The surface covered by the starting nanobody was a patch of helices and loops on MacB, the macrolide export ATP-binding/permease protein. It was largely leucine and aromatic side chains, with a glutamate and exposed backbone offering hydrogen bonds. None of these binders was made or assayed, so every structure and binding effect is a computed prediction.

The MacB sequence was: MSVADAYRSQDSSDNVAGTRPNATSIRNLQKHYVLKSETVKALRGVSFDVPEGDYVAIMGPSGSGKSTLLNLLGCLDKPTSGSLLLGNDDIAMMTDDQLAEIRSERIGFVFQSYNLIQQLTVVENIQVPLFYQGKLGGKEYQRAVTLASRVGLGDRLDHRPTQLSGGQQQRVAIARSLVNDPYFVLADEPTGNLDSVTTEEILSLFDELNAEGRTIILVTHEDEVAERAKRVVRLKDGLLHTDTLNDPARREAAKKRQALHAAEIAAQE

The starting nanobody was: QVQLVETGGGLVQPGGSLRLSCTASGFTSSTSIRTWYRQAPGKQRELVAVIITAIGLTNYTDSVRGRFTISRDNTKNMVYLQMNSLKPEDTAVYYCNVDYSDSWGQGTQVTVSS

A model of the two together, with the target as the first chain:
């Protein structure tokens, strides 16, 4: 059955889950750190898939393996054993040079602290990934301009981070994460520095991007953020504890409740 | 109105060097993305080099990498192209640009004699 046929079947009929191609696929993923007197098993065999278009929140307490999983998904480290596929490529089999290439080309990062270059404008910050890939033409510049507009900053292309609110800085970071058309956006506590009103704005942007087909994987400790995802993956002691779907009605209820709360706060200010 | 003036072209033997200069005026930002393009007779204009002037980050098309160097002087709002190890195929009119605009100067002719 073709990928197109799988999508038609998923949209129209039954409970056949996972028929879309995977943005990433994880099988028996283990990560061990060998210390002087012991081995720390940060991940002990985690398995799950992220289909294209999914929206996954990864949660768990300190020591659960959450940060280790983030590093592996971000190609910042290699697994000890098991497999982690990005598209069709297993990062466990990659050289360091191949990892760096995949990381720069196919993973869109969003950081809690934005990681914008302070001397660069909005459009220049969004272009940086294209620039490093040698995609230097006017068409690539226009792609960055289009993304700036898509995140609500079309009138601020020549502004620098010091002229932007935290929410606006995060919108620049989100646009930057999309500019290379990544397999997925990987977000590390993307609303952790934001108040409730600004948090709602950023979560609404993620909702819109996901509705348009973008794959989003975010790491958070905030239940508010997890309620917006299509599913929640919880880790405990280096293992997958639960993998729970947030059905569409539950997600819609969370969106409405959070939007109302944000509106109440905005009205008091 | 962006106004661009390219200078420094000339006739040079293969293996020689030239330094092009680009003066830009008529825009309000001291920071910009500055580029060099070239156009040989009967060919399309092609990108040669790029610099993000605020941080000095540069990149080049493969045909000139290692031979050409783009640089800037932000106090004079100038951008330069140092061209070393010149080859006959580098013969072209060279143009600079600001922020991928549709504004172009007259260019400067570089001729590498065989």
């Amino acid at each position: 059955m073709s990928v197109a046929d799988a999508y038609r079947s998923q949209d129209s009929s039954d409970n056949v889950a996972g028929t879309r191609p995977n943005a990433t696929s994880i099988r028996n993923l283990q990560k061990h750190y060998v210390l002087k007197s012991e081995t720390v098993k940060a991940l002990r065999g985690v398995s799950f898939d992220v289909p294209e278009g999914d929206y996954v929140a990864i949660m768990g307490p300190s020591g659960s393996g959450k940060s280790t999983l983030l590093n592996l998904l971000g190609c910042l480290d290699k697994p000890t054993s098991g497999s982690l596929l990005l598209g069709n490529d297993d990062i466990a089999m990659m050289t360091d040079d191949q990892l760096a290439e995949i990381r720069s080309e196919r993973i869109g990062f969003v950081f809690q602290s934005y990681n914008l270059i302070q001397q660069l404008t909005v459009v220049e910050n969004i272009q940086v990934p294209l620039f490093y890939q040698g995609k230097l033409g006017g068409k690539e510049y226009q792609r960055a301009v289009t993304l700036a507009s898509r995140v609500g900053l079309g009138d601020r292309l020549d502004h620098r981070p010091t002229q932007l609110s935290g929410g606006q800085q995060q919108r620049v970071a989100i646009a930057r994460s999309l500019v290379n058309d990544p397999y997925f956006v990987l977000a590390d506590e993307p609303t952790g520095n934001l108040d409730s009103v600004t948090t709602e704005e950023i979560l609404s942007l993620f909702d819109e991007l996901n509705a348009e087909g973008r794959t989003i994987i975010l790491v958070t400790h905030e239940d508010e953020v997890a309620e917006r995802a299509k599913r929640v993956v919880r880790l405990k002691d280096g293992l997958l504890h639960t993998d729970t779907l947030n059905d569409p009605a539950r997600r819609e209820a969370a969106k409405k409740r959070q939007a109302l709360h944000a509106a109440e706060i905005a009205a008091q200010e | 109105q962006v106004q661009l003036v390219e200078t420094g072209g000339g006739l040079v033997q293969p293996g020689g060097s030239l330094r092009l200069s680009c003066t830009a005026s008529g825009f309000t930002s001291s920071t910009s993305i500055r580029t060099w393009y070239r156009q040989a007779p009967g060919k399309q204009r092609e990108l040669v080099a790029v610099i993000i002037t605020a941080i000095g980050l540069t990149n080049y098309t493969d045909s000139v990498r290692g031979r050409f160097t783009i640089s800037r002087d932000n106090t004079k709002n100038m951008v330069y192209l140092q061209m070393n190890s010149l080859k006959p195929e580098d013969t072209a009119v060279y143009y600079c640009n600001v922020d991928y605009s549709d504004s172009w100067g007259q260019g400067t002719q570089v001729t590498v004699s065989s």

Numbering runs sequentially along each chain and follows no antibody scheme. Substitutions always refer to the binder, and each design was compared with the baseline, the best sequence up to that point.

Following I33V, the complex showed improved predicted binding. In CDR1, isoleucine had touched the target's E124 and Y141. Valine kept only E124, while the binder's T31 came to rest against that glutamate too. The smaller side chain may have let the loop settle closer. This design became the baseline.

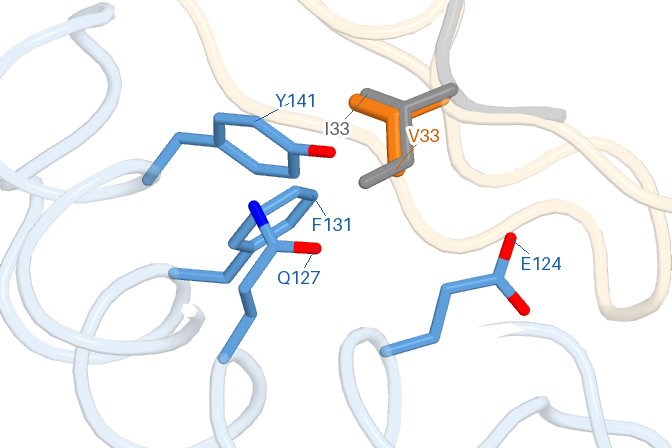
I33V with target E124, Q127, F131 and Y141; close-ups show the old side chain in gray, the new one in orange and target residues in blue. Here and below, any dashes link polar atoms that lie close in one sampled model; some don't hold up in repeat predictions, and the text doesn't count them.

The variant S30L+I52V gave a large loss of predicted affinity and could not be placed reliably on MacB. S30 in CDR1 had hydrogen-bonded to the target's R160, which a leucine side chain cannot do. I52 in CDR2 had lain against target E124 and F131, where valine would have less reach. Either could have been responsible.

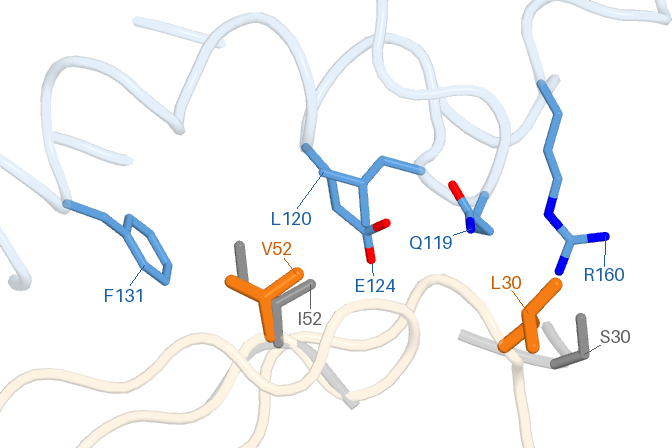
I52V and S30L, laid onto the earlier design's pose, with target Q119, L120, E124, F131 and R160.

Introducing T31S+V33I+A54V+Y100H sharply lowered predicted affinity and left the binding mode uncertain. The design reversed the earlier valine substitution and altered contacts with target E124 and Q119. It also replaced Y100 in CDR3, which had hydrogen-bonded to the backbone of target L136 and covered L136, G137, G138 and Y141. Histidine may have been too short for that role.

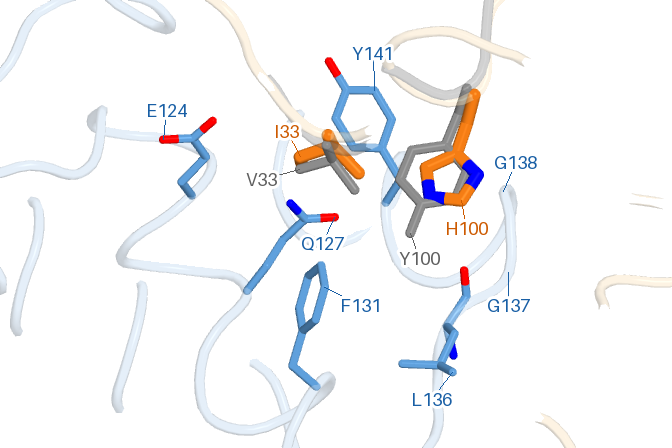
Y100H and V33I with target E124, Q127, F131, L136, G137, G138 and Y141.

For S30K+L57Y, computed affinity went steeply down. Lysine gave up the serine's bond to target R160 and found no lasting partner. In CDR2, tyrosine gained a hydrogen bond to the target's F131 backbone but lost the leucine's contact with Y132, and binder T31 no longer nestled against E124. The new bond apparently did not repay these losses.

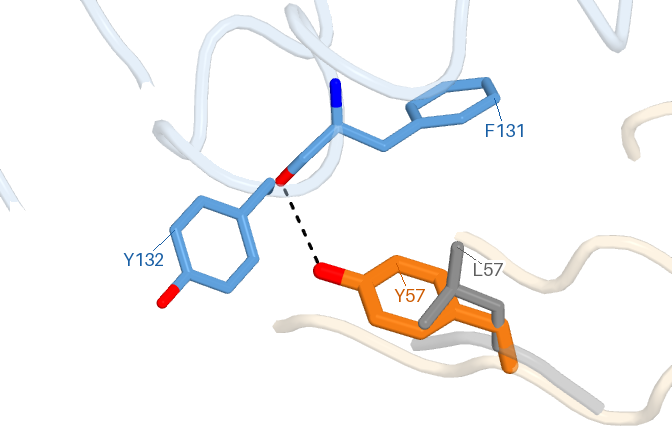
L57Y with target F131 and Y132.

As far as predicted binding went, V50I+I52V+I55L+L57Y was highly detrimental, yielding no dependable model of the complex. These CDR2 residues had formed a hydrophobic face against target F131, Y132, L136 and the loop around L120. Even mostly conservative substitutions, taken together, may have spoiled its fit.

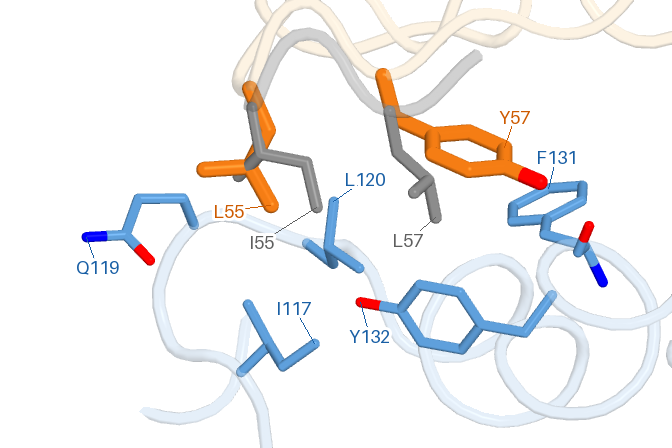
I55L and L57Y with target I117, Q119, L120, F131 and Y132.

Once I52Q was in the sequence, expected affinity was much lower. Glutamine still touched target F131, reached L120 and hydrogen-bonded to E124, although binder A54 lost contact with Q119. Burying an amide among hydrophobic groups costs it its bonds to water, which probably outweighed the new interaction.

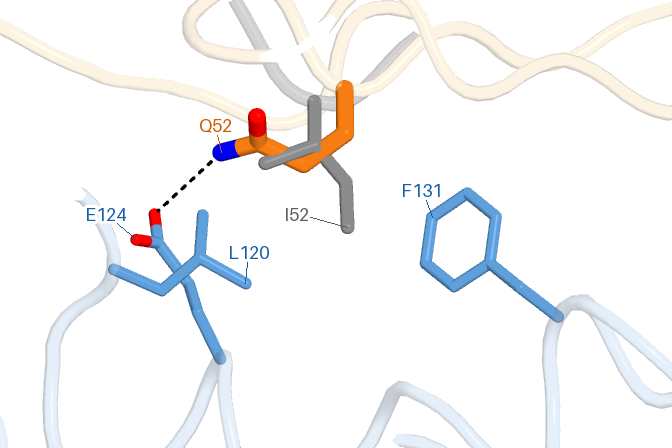
I52Q with target L120, E124 and F131.

Following T31H+V33R, predicted binding was severely impaired, with no trustworthy placement. Both original residues had sat against target E124, with T31 hydrogen-bonding to it. Arginine might seem a natural partner for glutamate, but the two larger side chains may not have fitted there.

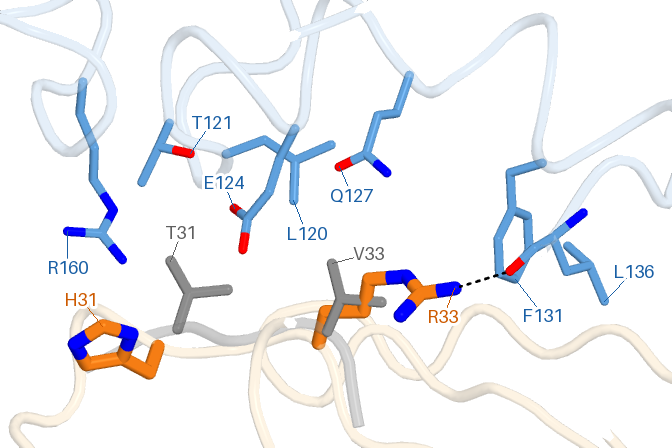
T31H and V33R with target L120, T121, E124, Q127, F131, L136 and R160.

The variant T31S+S32N+I52L+D99G brought a gain in predicted affinity. S31 preserved the hydrogen bond to target E124. Where S32 had only grazed that glutamate, N32 bonded to it through both side chain and backbone, bonded to the Q119 backbone and leaned on L120. L52 traded E124 for L120 while keeping F131, a hydrophobic setting suited to leucine.

In CDR3, D99G removed a negative charge near target E124, plausibly easing repulsion. The binder's S30 now held R160 through its backbone instead of its side chain. No substitution could be credited alone, and all four entered the baseline.

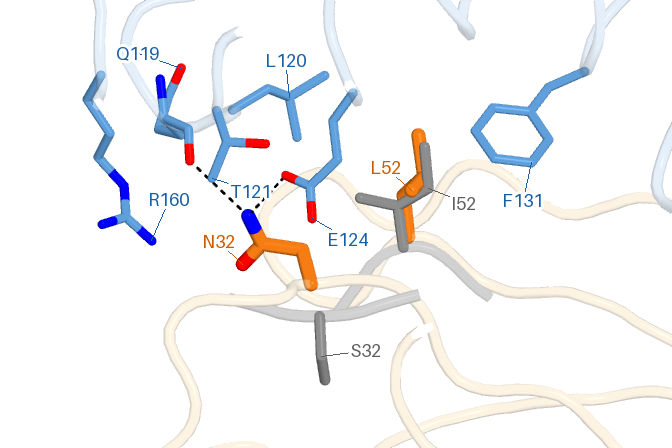
S32N and I52L with target Q119, L120, T121, E124, F131 and R160.

Introducing S31H+N32A+V50Y+A54I greatly reduced predicted affinity, and the model found no convincing arrangement. Alanine could not supply the side-chain hydrogen bonds of N32. The other substitutions added bulk beside target E124, F131 and the Q119 loop, so crowding may also have contributed.

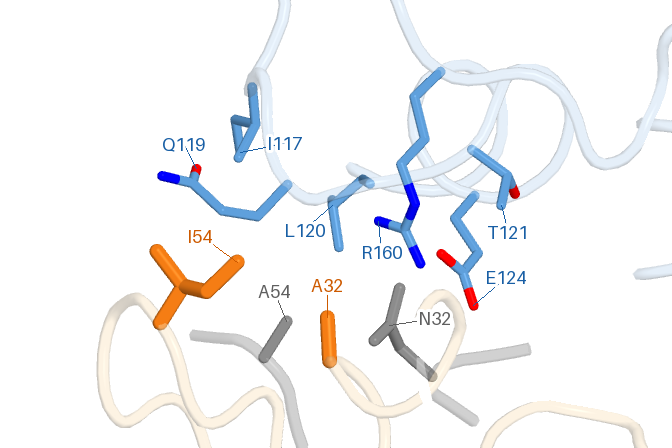
N32A and A54I with target I117, Q119, L120, T121, E124 and R160.

With L52A+N59D, computed affinity fell heavily and the binder moved elsewhere on MacB. L52 had rested on target L120 and F131, while N59 in CDR2 had bonded to the F131 backbone and touched L136. In the new pose, D59 formed a salt bridge with K256 and met L260, while A52 merely brushed R257 and L260. Aspartate lacks asparagine's donor group and alanine buries little surface, which probably undermined the original site.

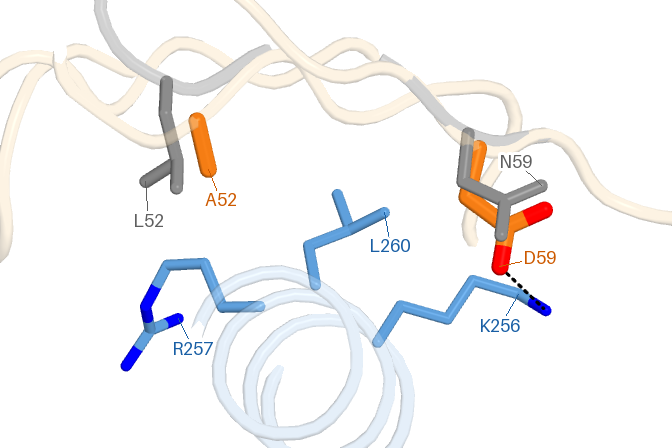
N59D and L52A with target K256, R257 and L260, the old binder laid onto the new pose.

For predicted binding, S30K+L57F was beneficial. K30 replaced the backbone bond to target R160 with a salt bridge to D158, and F57 kept both F131 and Y132 in contact, offering a nonpolar ring to two aromatic residues. The same lysine had found no partner alongside L57Y, so its value may have depended on the remodelled CDR1 or on the residue at 57. Both substitutions joined the baseline.

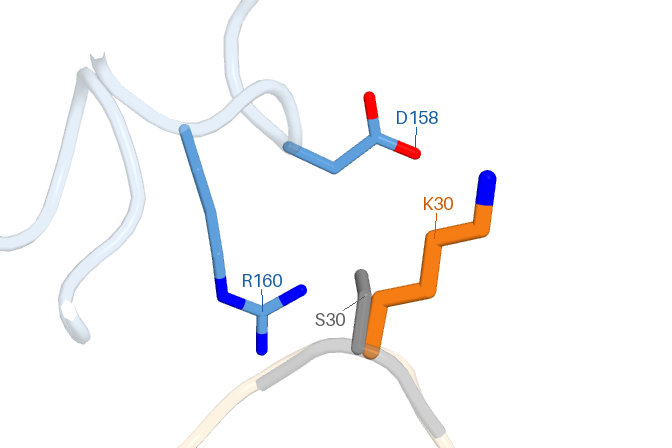
S30K with target D158 and R160.

Once K30S+L52W+N59T+Y100F was in place, expected affinity was far lower and the pose unresolved. The design removed the lysine that paired with target D158, put a bulky ring beside L120 and F131, and shortened the residue that bonded to the F131 backbone. Phenylalanine also lacked the hydroxyl with which Y100 had presumably reached the L136 backbone.

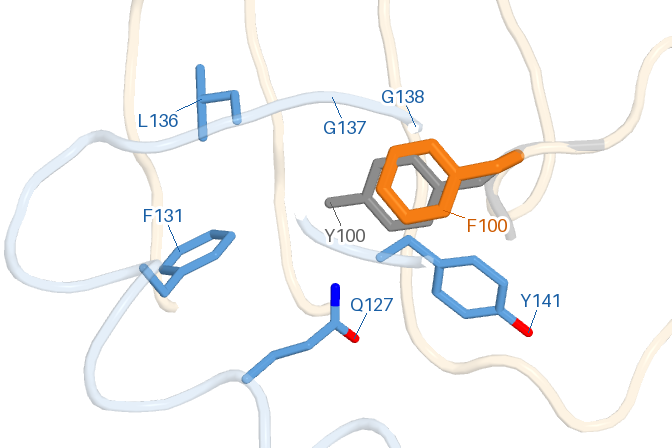
Y100F with target Q127, F131, L136, G137, G138 and Y141.

Following S31P+Y100G, modelled binding was much weaker, with no reliable complex. Proline had no hydroxyl for target E124 and would constrain CDR1, while glycine removed the whole ring that had covered L136 through Y141. Both flanks of the interface were probably weakened.

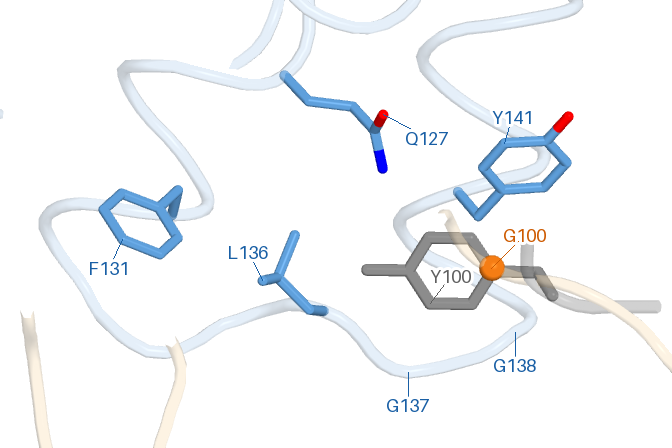
Y100G with target Q127, F131, L136, G137, G138 and Y141.

The variant N32Y showed a large predicted affinity loss. Tyrosine retained the backbone bond to target E124 but turned to R160, touching and hydrogen-bonding to it. The asparagine's side-chain bond to E124 and its contacts with Q119 and L120 disappeared, as did the bond from binder S31 to E124. This isolated substitution suggested that a compact amide fitted where a ring could not.

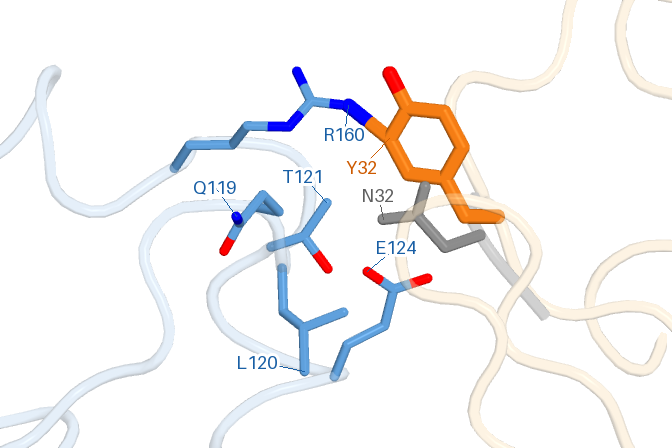
N32Y with target Q119, L120, T121, E124 and R160.

Introducing N32S+V33I+F57L+S101G lowered predicted affinity substantially. S32 kept only the backbone bond to target E124. I33 and L57 touched the same target residues as their predecessors, position 101 in CDR3 had no persistent contact either way, and binder N59 gained contact with F131. Loss of the asparagine's network was the most visible explanation, though it was not isolated.

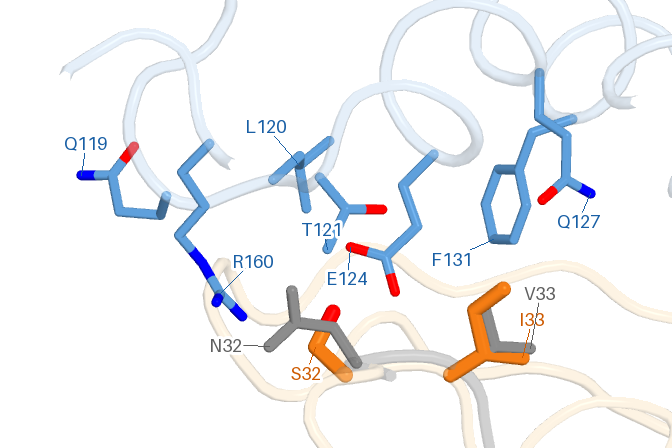
N32S and V33I with target Q119, L120, T121, E124, Q127, F131 and R160.

For V33A+L52M+F57L+G99E, computed affinity dropped steeply, and no pose could be trusted. The first three substitutions trimmed or reshaped side chains against target E124, L120, F131 and Y132. Glutamate replaced a glycine that had only skimmed Y141, and may have restored repulsion with E124.

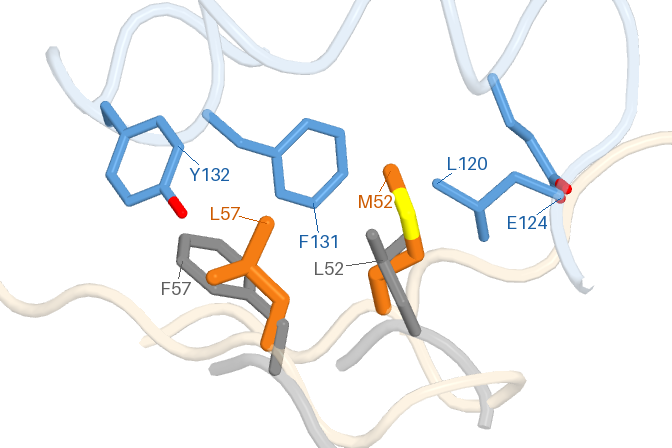
L52M and F57L with target L120, E124, F131 and Y132.

The best design overall was therefore the baseline carrying S30K+T31S+S32N+I33V+I52L+L57F+D99G. Its predicted binding was far better than the starting nanobody's, and its interface was modelled with confidence.

Its sequence was: QVQLVETGGGLVQPGGSLRLSCTASGFTSKSNVRTWYRQAPGKQRELVAVILTAIGFTNYTDSVRGRFTISRDNTKNMVYLQMNSLKPEDTAVYYCNVGYSDSWGQGTQVTVSS

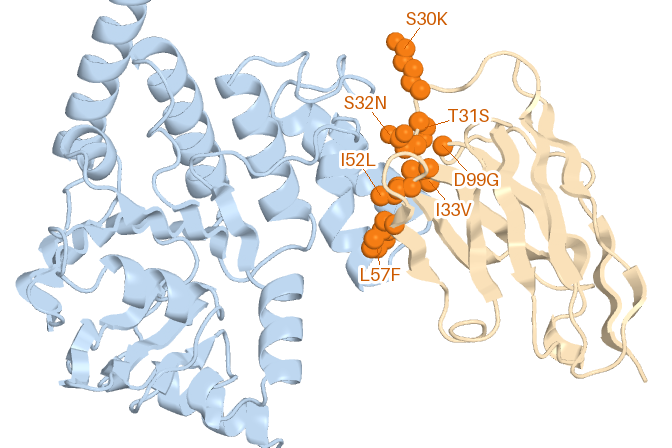
The whole final complex, with the target in pale blue, the binder in pale orange and side chains that differ from the start as orange spheres.

The predictions favored a CDR1 built around the target's E124, with a small hydroxyl at binder position 31, asparagine at 32 and a compact valine at 33. In that setting, lysine at 30 could reach target D158. They also favored a hydrophobic face of binder L47, V50, L52, I55 and F57 over target L120, F131, Y132 and L136. Binder N59 and Y100 supplied hydrogen bonds to the target's backbone, although neither was ever varied alone.

The clearest things to avoid were a polar amide at binder position 52 and a large ring at 32. Combined substitutions argued more tentatively against bulk at 31 and 33, an acid at 59 or 99, and replacing Y100. A new hydrogen bond was not enough to improve predicted binding when it came at the expense of the surrounding fit.